# Tuning a minibinder against V-type ATP synthase subunit F

The target is V-type ATP synthase subunit F from Thermoplasmata: MKVGVIGDEDTIALLKLAGASKFASNIEKFDEMVRDEELAILVITDEFAEKLREKIVMHRLQKEFPFIVEIPGKKKVEKEDTIKKIIVRAVGVEVG

The starting design is an 88-residue minibinder: SDEEEEDIELLLRLIIVAEQILKAAKKHPGNPELKEIVKKFFKAVANLWPEVEEEDDDDDDEEIREIKRELKERYEELKKAVKEFLSS

All structures and binding effects here are computed, not measured.

## Mutant 1

With Glu6Val, Leu12Val and Ile37Met in the binder, is predicted binding stronger or weaker?

Result: Much weaker, so the starting design remains the reference, the design each mutant is made from and compared with.

In helix 1, the shorter Val12 trades target Ala90 and Val91 for Ile86 and Ile87, while position 6 makes no lasting contact. In helix 2, Met37 keeps target Met1 and Val3 and adds Lys2. These modest rearrangements hardly explain so large a drop.

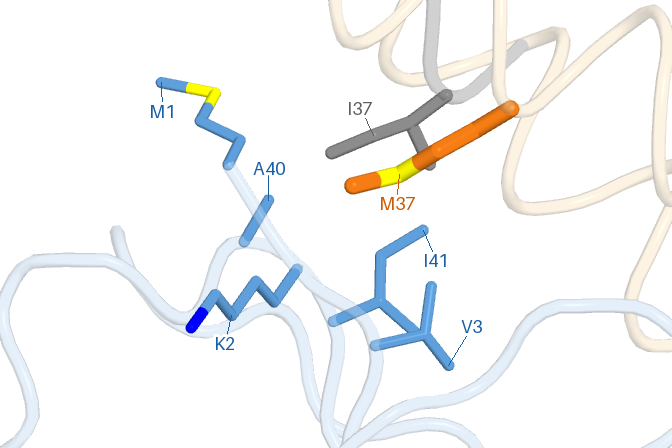
Ile37Met (old side chain gray, new orange) with target Met1, Lys2 and Val3 (blue). Each close-up shows one of several predicted models, with close polar atoms joined by dashes; the text follows the consensus of the predictions, so the two can differ.

## Mutant 2

Would Glu6Val, Leu34Ile, Lys40Glu and Phe41Tyr loosen the binder's grip?

Result: Yes, its modelled grip loosens greatly.

Phe41 in helix 2 nestles against target Val3, Ala18, Gly19 and Ala20. Tyr41 meets Leu15 and Ala18, and the binder shifts. Its hydroxyl may suit this nonpolar patch poorly, though the other changes could contribute.

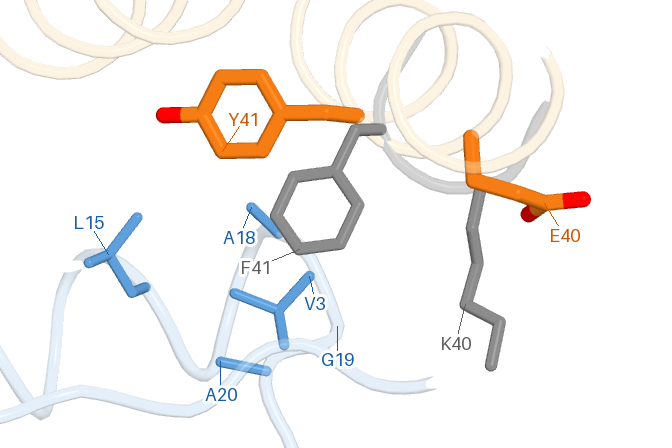
Phe41Tyr and Lys40Glu with target Val3, Leu15 and Ala18.

## Mutant 3

Is the mutant with Glu5Leu, Glu6Tyr, Ile37Glu and Arg74Phe a downgrade from the reference?

Result: Yes, a predicted downgrade.

Glu37 loses target Met1 and puts a charge against hydrophobic Val3, which is probably costly. Phe74 in helix 3 settles against target Ala90 and Val91, but the shifted helix 1 loses contacts with target Ile87.

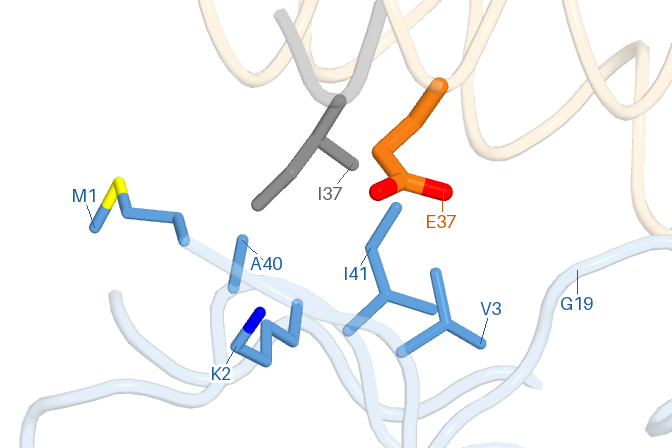
Ile37Glu with target Met1, Val3 and Ile41.

## Mutant 4

Is binding enhanced by Phe41His, Asp61Glu and Glu66Gln?

Result: No, computed binding is diminished.

The smaller, more polar His41 gives up target Gly19 and Ala20, and Gln66 lets go of target Val93. Glu61 preserves the loop's salt bridge to target Lys84, so lost packing seems the likelier cause.

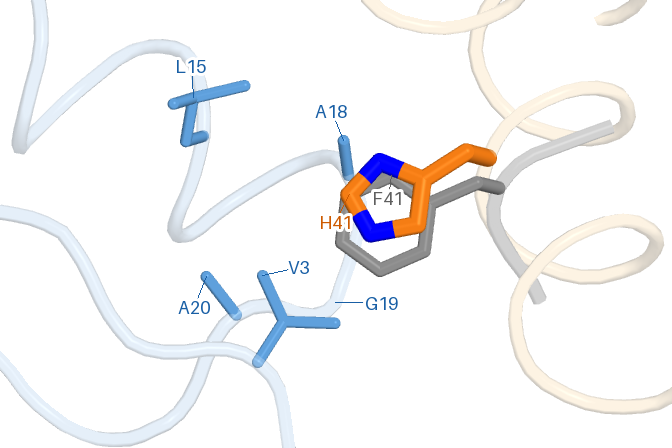
Phe41His with target Val3, Ala18, Gly19 and Ala20.

## Mutant 5

Are Leu14Phe, His28Gln and Glu33Gln likely to strengthen binding?

Result: No, they are predicted to be about neutral and are not kept.

Although the binder shifts, each replacement does much the same job. Phe14 still touches target Leu14, Gln28 hydrogen-bonds to target Glu64, and Gln33 to the backbone of target Met1.

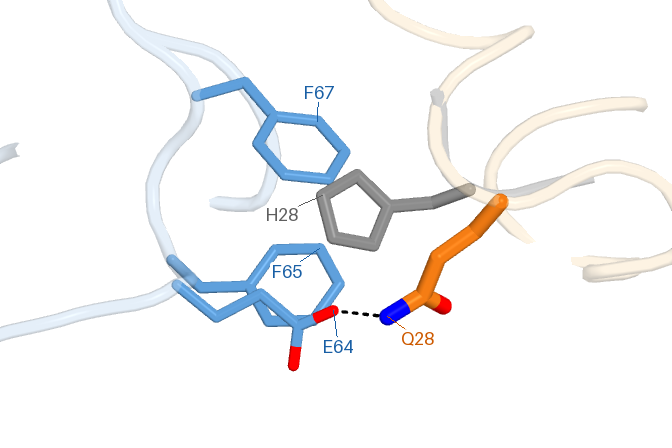
His28Gln with target Glu64, Phe65 and Phe67, the old binder overlaid on the new pose.

## Mutant 6

True or false: Glu9Val, Arg13Asp, Lys40Tyr and Phe41Asn would cost some binding.

Result: True, predicted binding falls.

Asp13 in helix 1 keeps a hydrogen bond to target Gly73's backbone but loses Thr11, Leu14 and Lys74. Small, polar Asn41 only grazes the patch that phenylalanine filled. Tyr40 gains packing against target Ala18 and Gly19, apparently too little to compensate.

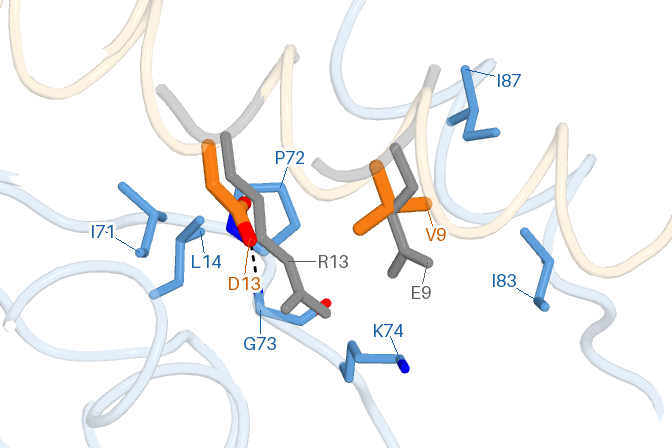
Arg13Asp and Glu9Val with target Ile71, Gly73 and Ile87.

## Mutant 7

Stronger or weaker: which describes binding with Leu10Gly, Arg13Ile, Glu33Pro and Tyr75Phe?

Result: Neither; the prediction is about equal, and the reference stays.

Ile13 still touches target Leu14 but cannot hydrogen-bond to Thr11 or Gly73. Pro33 likewise touches target Met1 without the former hydrogen bond. These polar links therefore look dispensable.

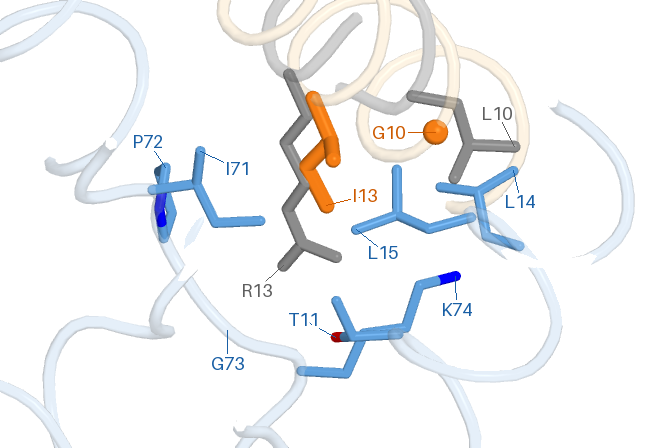
Arg13Ile and Leu10Gly with target Thr11, Leu14 and Gly73.

## Mutant 8

Would a binder carrying Asn31Glu, Lys40Ser and Phe41Val lose grip?

Result: Yes, its grip is expected to loosen.

Ser40 gains a hydrogen bond to the backbone of target Ala18, but Val41 reaches only that alanine, and the binder shifts. Being hydrophobic may not be enough at position 41 without phenylalanine's size.

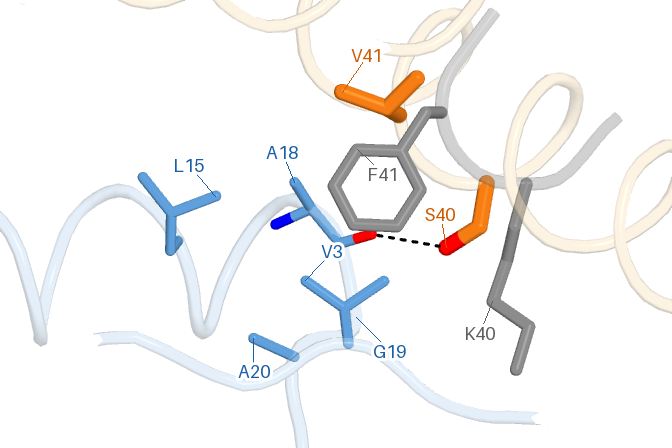
Phe41Val and Lys40Ser with target Val3, Ala18 and Gly19.

## Mutant 9

Do His28Met, Phe41Leu and Arg74Asp amount to a downgrade?

Result: Yes, a large predicted downgrade.

In the loop after helix 1, Met28 loses the hydrogen bond to target Glu64 and the contact with Phe67. Leu41, like valine, retains only target Ala18. Either loss could matter, as could the accompanying shift of the binder.

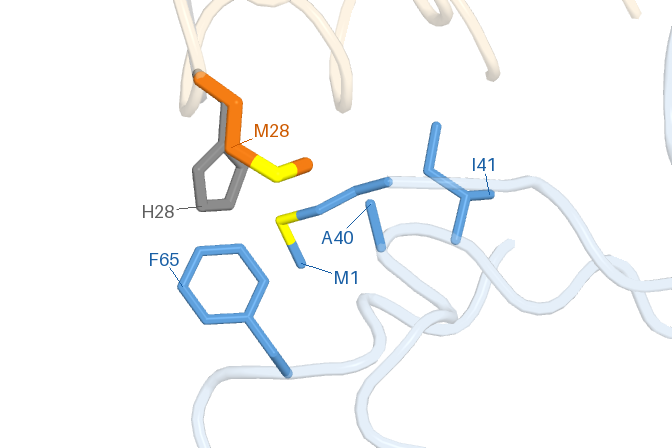
His28Met with target Ala40 and Phe65, the old binder overlaid on the new pose.

## Mutant 10

Do Leu12Ile, Arg13Lys and Ala44Leu enhance binding?

Result: No, modelled binding is sharply diminished.

Ile12 leaves target Ala90 and Val91 for Ile87. Lys13 keeps the hydrogen bond to target Thr11 but loses Leu14 and Lys74. Leu44 still meets target Ala18 and might crowd it, but the contacts single out no cause.

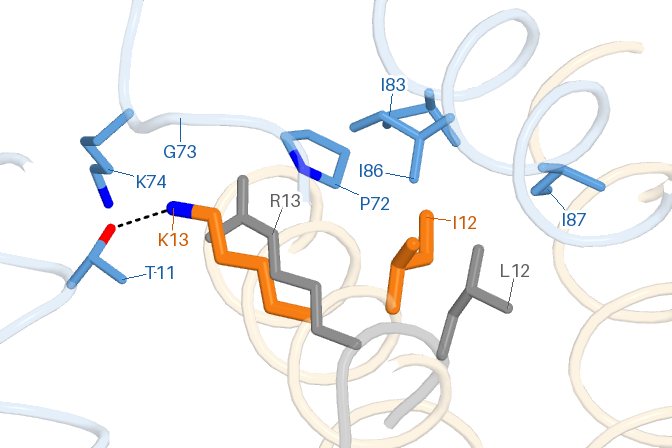
Arg13Lys and Leu12Ile with target Thr11, Gly73 and Ile87.

## Mutant 11

Is stronger binding likely with Glu9Thr, Leu10Glu and Glu63Tyr?

Result: Yes, predicted binding improves, and this mutant becomes the reference.

The binder shifts, and position 9 moves from target Ile87 to Val77, which may suit threonine's methyl group. Glu10 still lies against target Leu14. In helix 3, Tyr63 rests on target Glu80 and Lys84 and hydrogen-bonds to Glu80's backbone. The credit belongs to the combination.

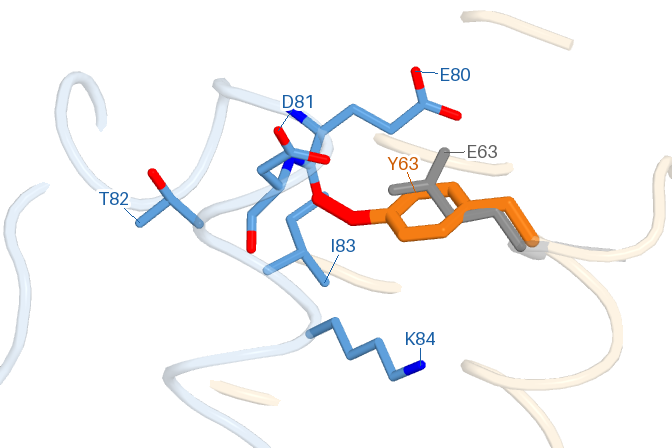
Glu63Tyr with target Glu80 and Lys84, the old binder overlaid on the new pose.

## Mutant 12

True or false: Arg13Leu, Val17Trp and Ile21Lys would cost the new reference some binding.

Result: True, the computed loss is large.

The binder adopts a different pose. Val17 had fitted against target Leu15, Val43 and Ile71, and Ile21 against Ile41. Now Trp17 lies by target Val3, Ala40 and Ile41, and Lys21 has no stable partner. This hydrophobic center probably tolerates bulk or charge poorly.

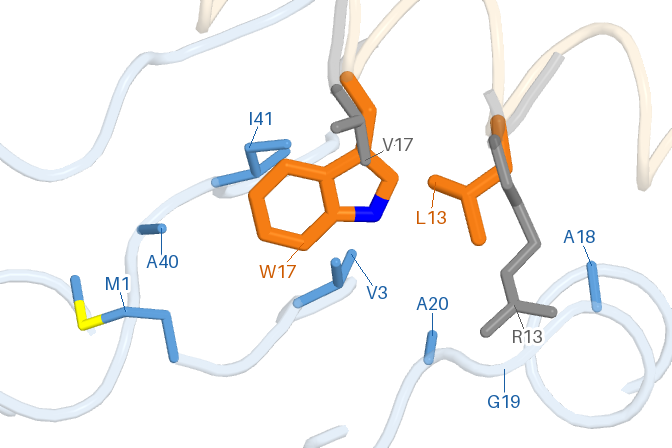
Arg13Leu and Val17Trp with target Val3, Ala18 and Ile41, the old binder overlaid on the new pose.

## Mutant 13

Do Leu14Phe, Glu19Asp, Glu33Lys and Leu71Ile make binding stronger or weaker?

Result: Much weaker, by prediction.

Phe14 gains packing against target Leu14, Leu15 and Ala18. However, the shorter Asp19 loses target Val95, and Lys33 and Arg74 lose hydrogen bonds to the target backbone at Met1 and Ile86. Mutant 7 tolerated losing the Met1 bond, so that alone is an unlikely explanation.

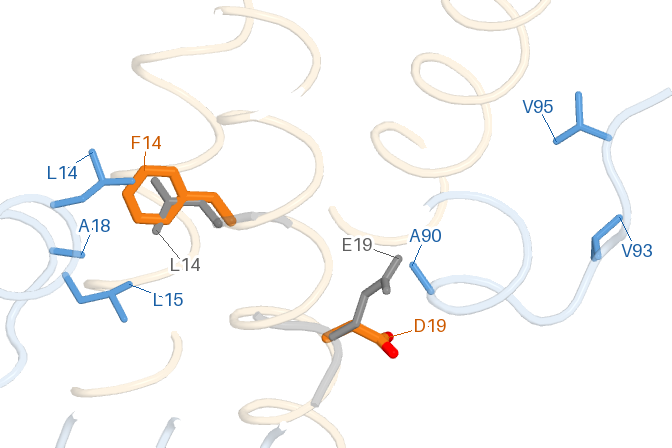
Leu14Phe and Glu19Asp with target Leu14, Leu15, Ala18 and Val95.

## Mutant 14

Would the binder's grip slacken with Leu12Ser, Ile21Leu, Lys23Gly and Ala24Met?

Result: Yes, its predicted grip loosens.

Ser12 loses target Ile87, the larger Met24 swaps target Phe67 for Ile41 and Phe65, and the binder shifts. Gly23 has no steady partner but may destabilize helix 1.

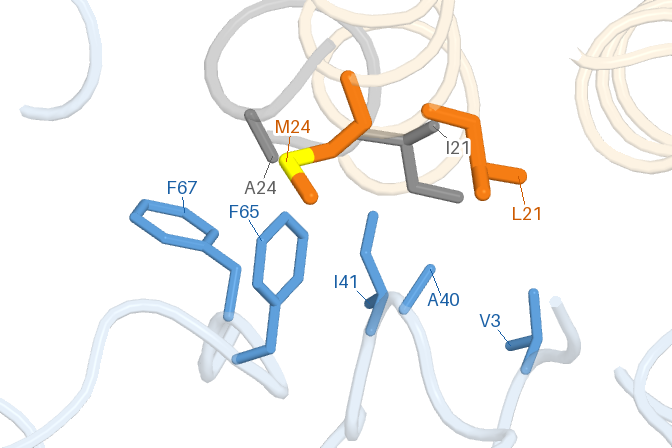
Ala24Met and Ile21Leu with target Ile41, Phe65 and Phe67.

## Mutant 15

Should Arg13Ile, His28Arg, Glu33Asp and Lys40Gln be considered a downgrade?

Result: No, a predicted upgrade, and all are carried into the new reference.

Arg28 turns the hydrogen bond with target Glu64 into a salt bridge. Ile13 gives up arginine's polar links and lies against target Leu14, Lys74 and Val77. Binder Glu6 and Glu10 gain salt bridges to that lysine, perhaps helped by the removal of a nearby positive charge. Asp33 keeps its bond to target Met1, while Gln40 only brushes target Ala18 and Gly19.

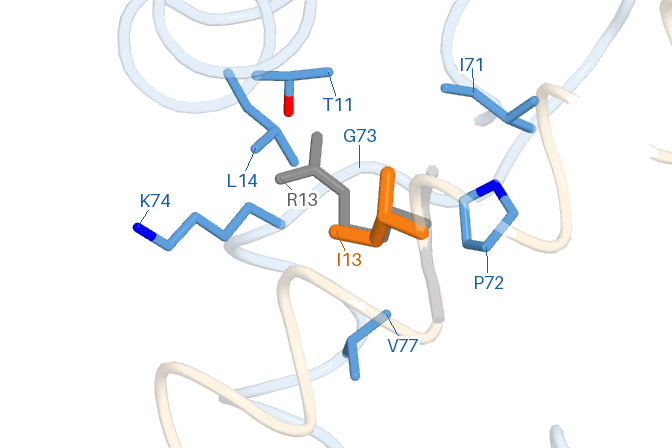
Arg13Ile with target Leu14, Lys74 and Val77.

## Mutant 16

Is binding enhanced by Asp2Trp, Glu10Asp, Tyr63Phe and Glu66Ala?

Result: No, computed binding is essentially unaltered, and the reference stays.

Asp10 retains the salt bridge to target Lys74. Phe63 keeps target Lys84 and adds Val95, suggesting that tyrosine's hydroxyl is unnecessary here. Trp2 and Ala66 make no lasting contact.

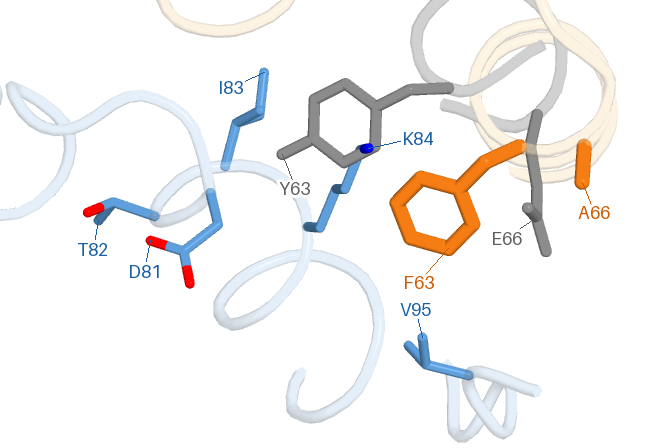
Tyr63Phe and Glu66Ala with target Lys84 and Val95.

## What this target wants

The best design overall is mutant 15: SDEEEEDITELLILIIVAEQILKAAKKRPGNPDLKEIVKQFFKAVANLWPEVEEEDDDDDDEYIREIKRELKERYEELKKAVKEFLSS

It carries Glu9Thr, Leu10Glu, Arg13Ile, His28Arg, Glu33Asp, Lys40Gln and Glu63Tyr. It is predicted to bind better than the start, with a confidently modelled interface.

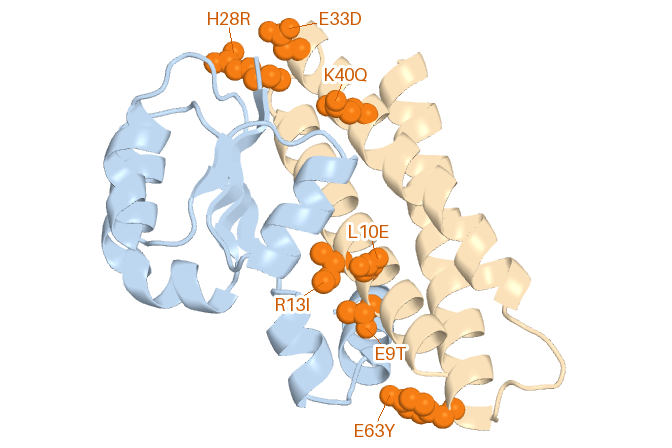
The final complex, with the target pale blue, the binder pale orange and changed side chains as orange spheres.

Because changes always came in groups, lessons about single positions are inferences. The predictions favor a hydrophobic face on helix 1: Leu12 against target Ile86 and Ile87, Ile13 against Leu14 and Val77, Ile16 and Val17 against Ile71, Ile21 against Ile41, and a small Ala24 against Phe67. On helix 2, they favor Ile37 and Phe41 over the patch around target Val3.

Around this core, they favor acidic side chains at binder positions 6 and 10 for target Lys74, arginine at 28 for target Glu64, and an aromatic ring at 63 beside target Lys84. They disfavor charge at binder positions 21 and 37, extra bulk at 17, 24 and 44, and replacing Leu12 or Phe41: every mutant that altered either of those two fared worse.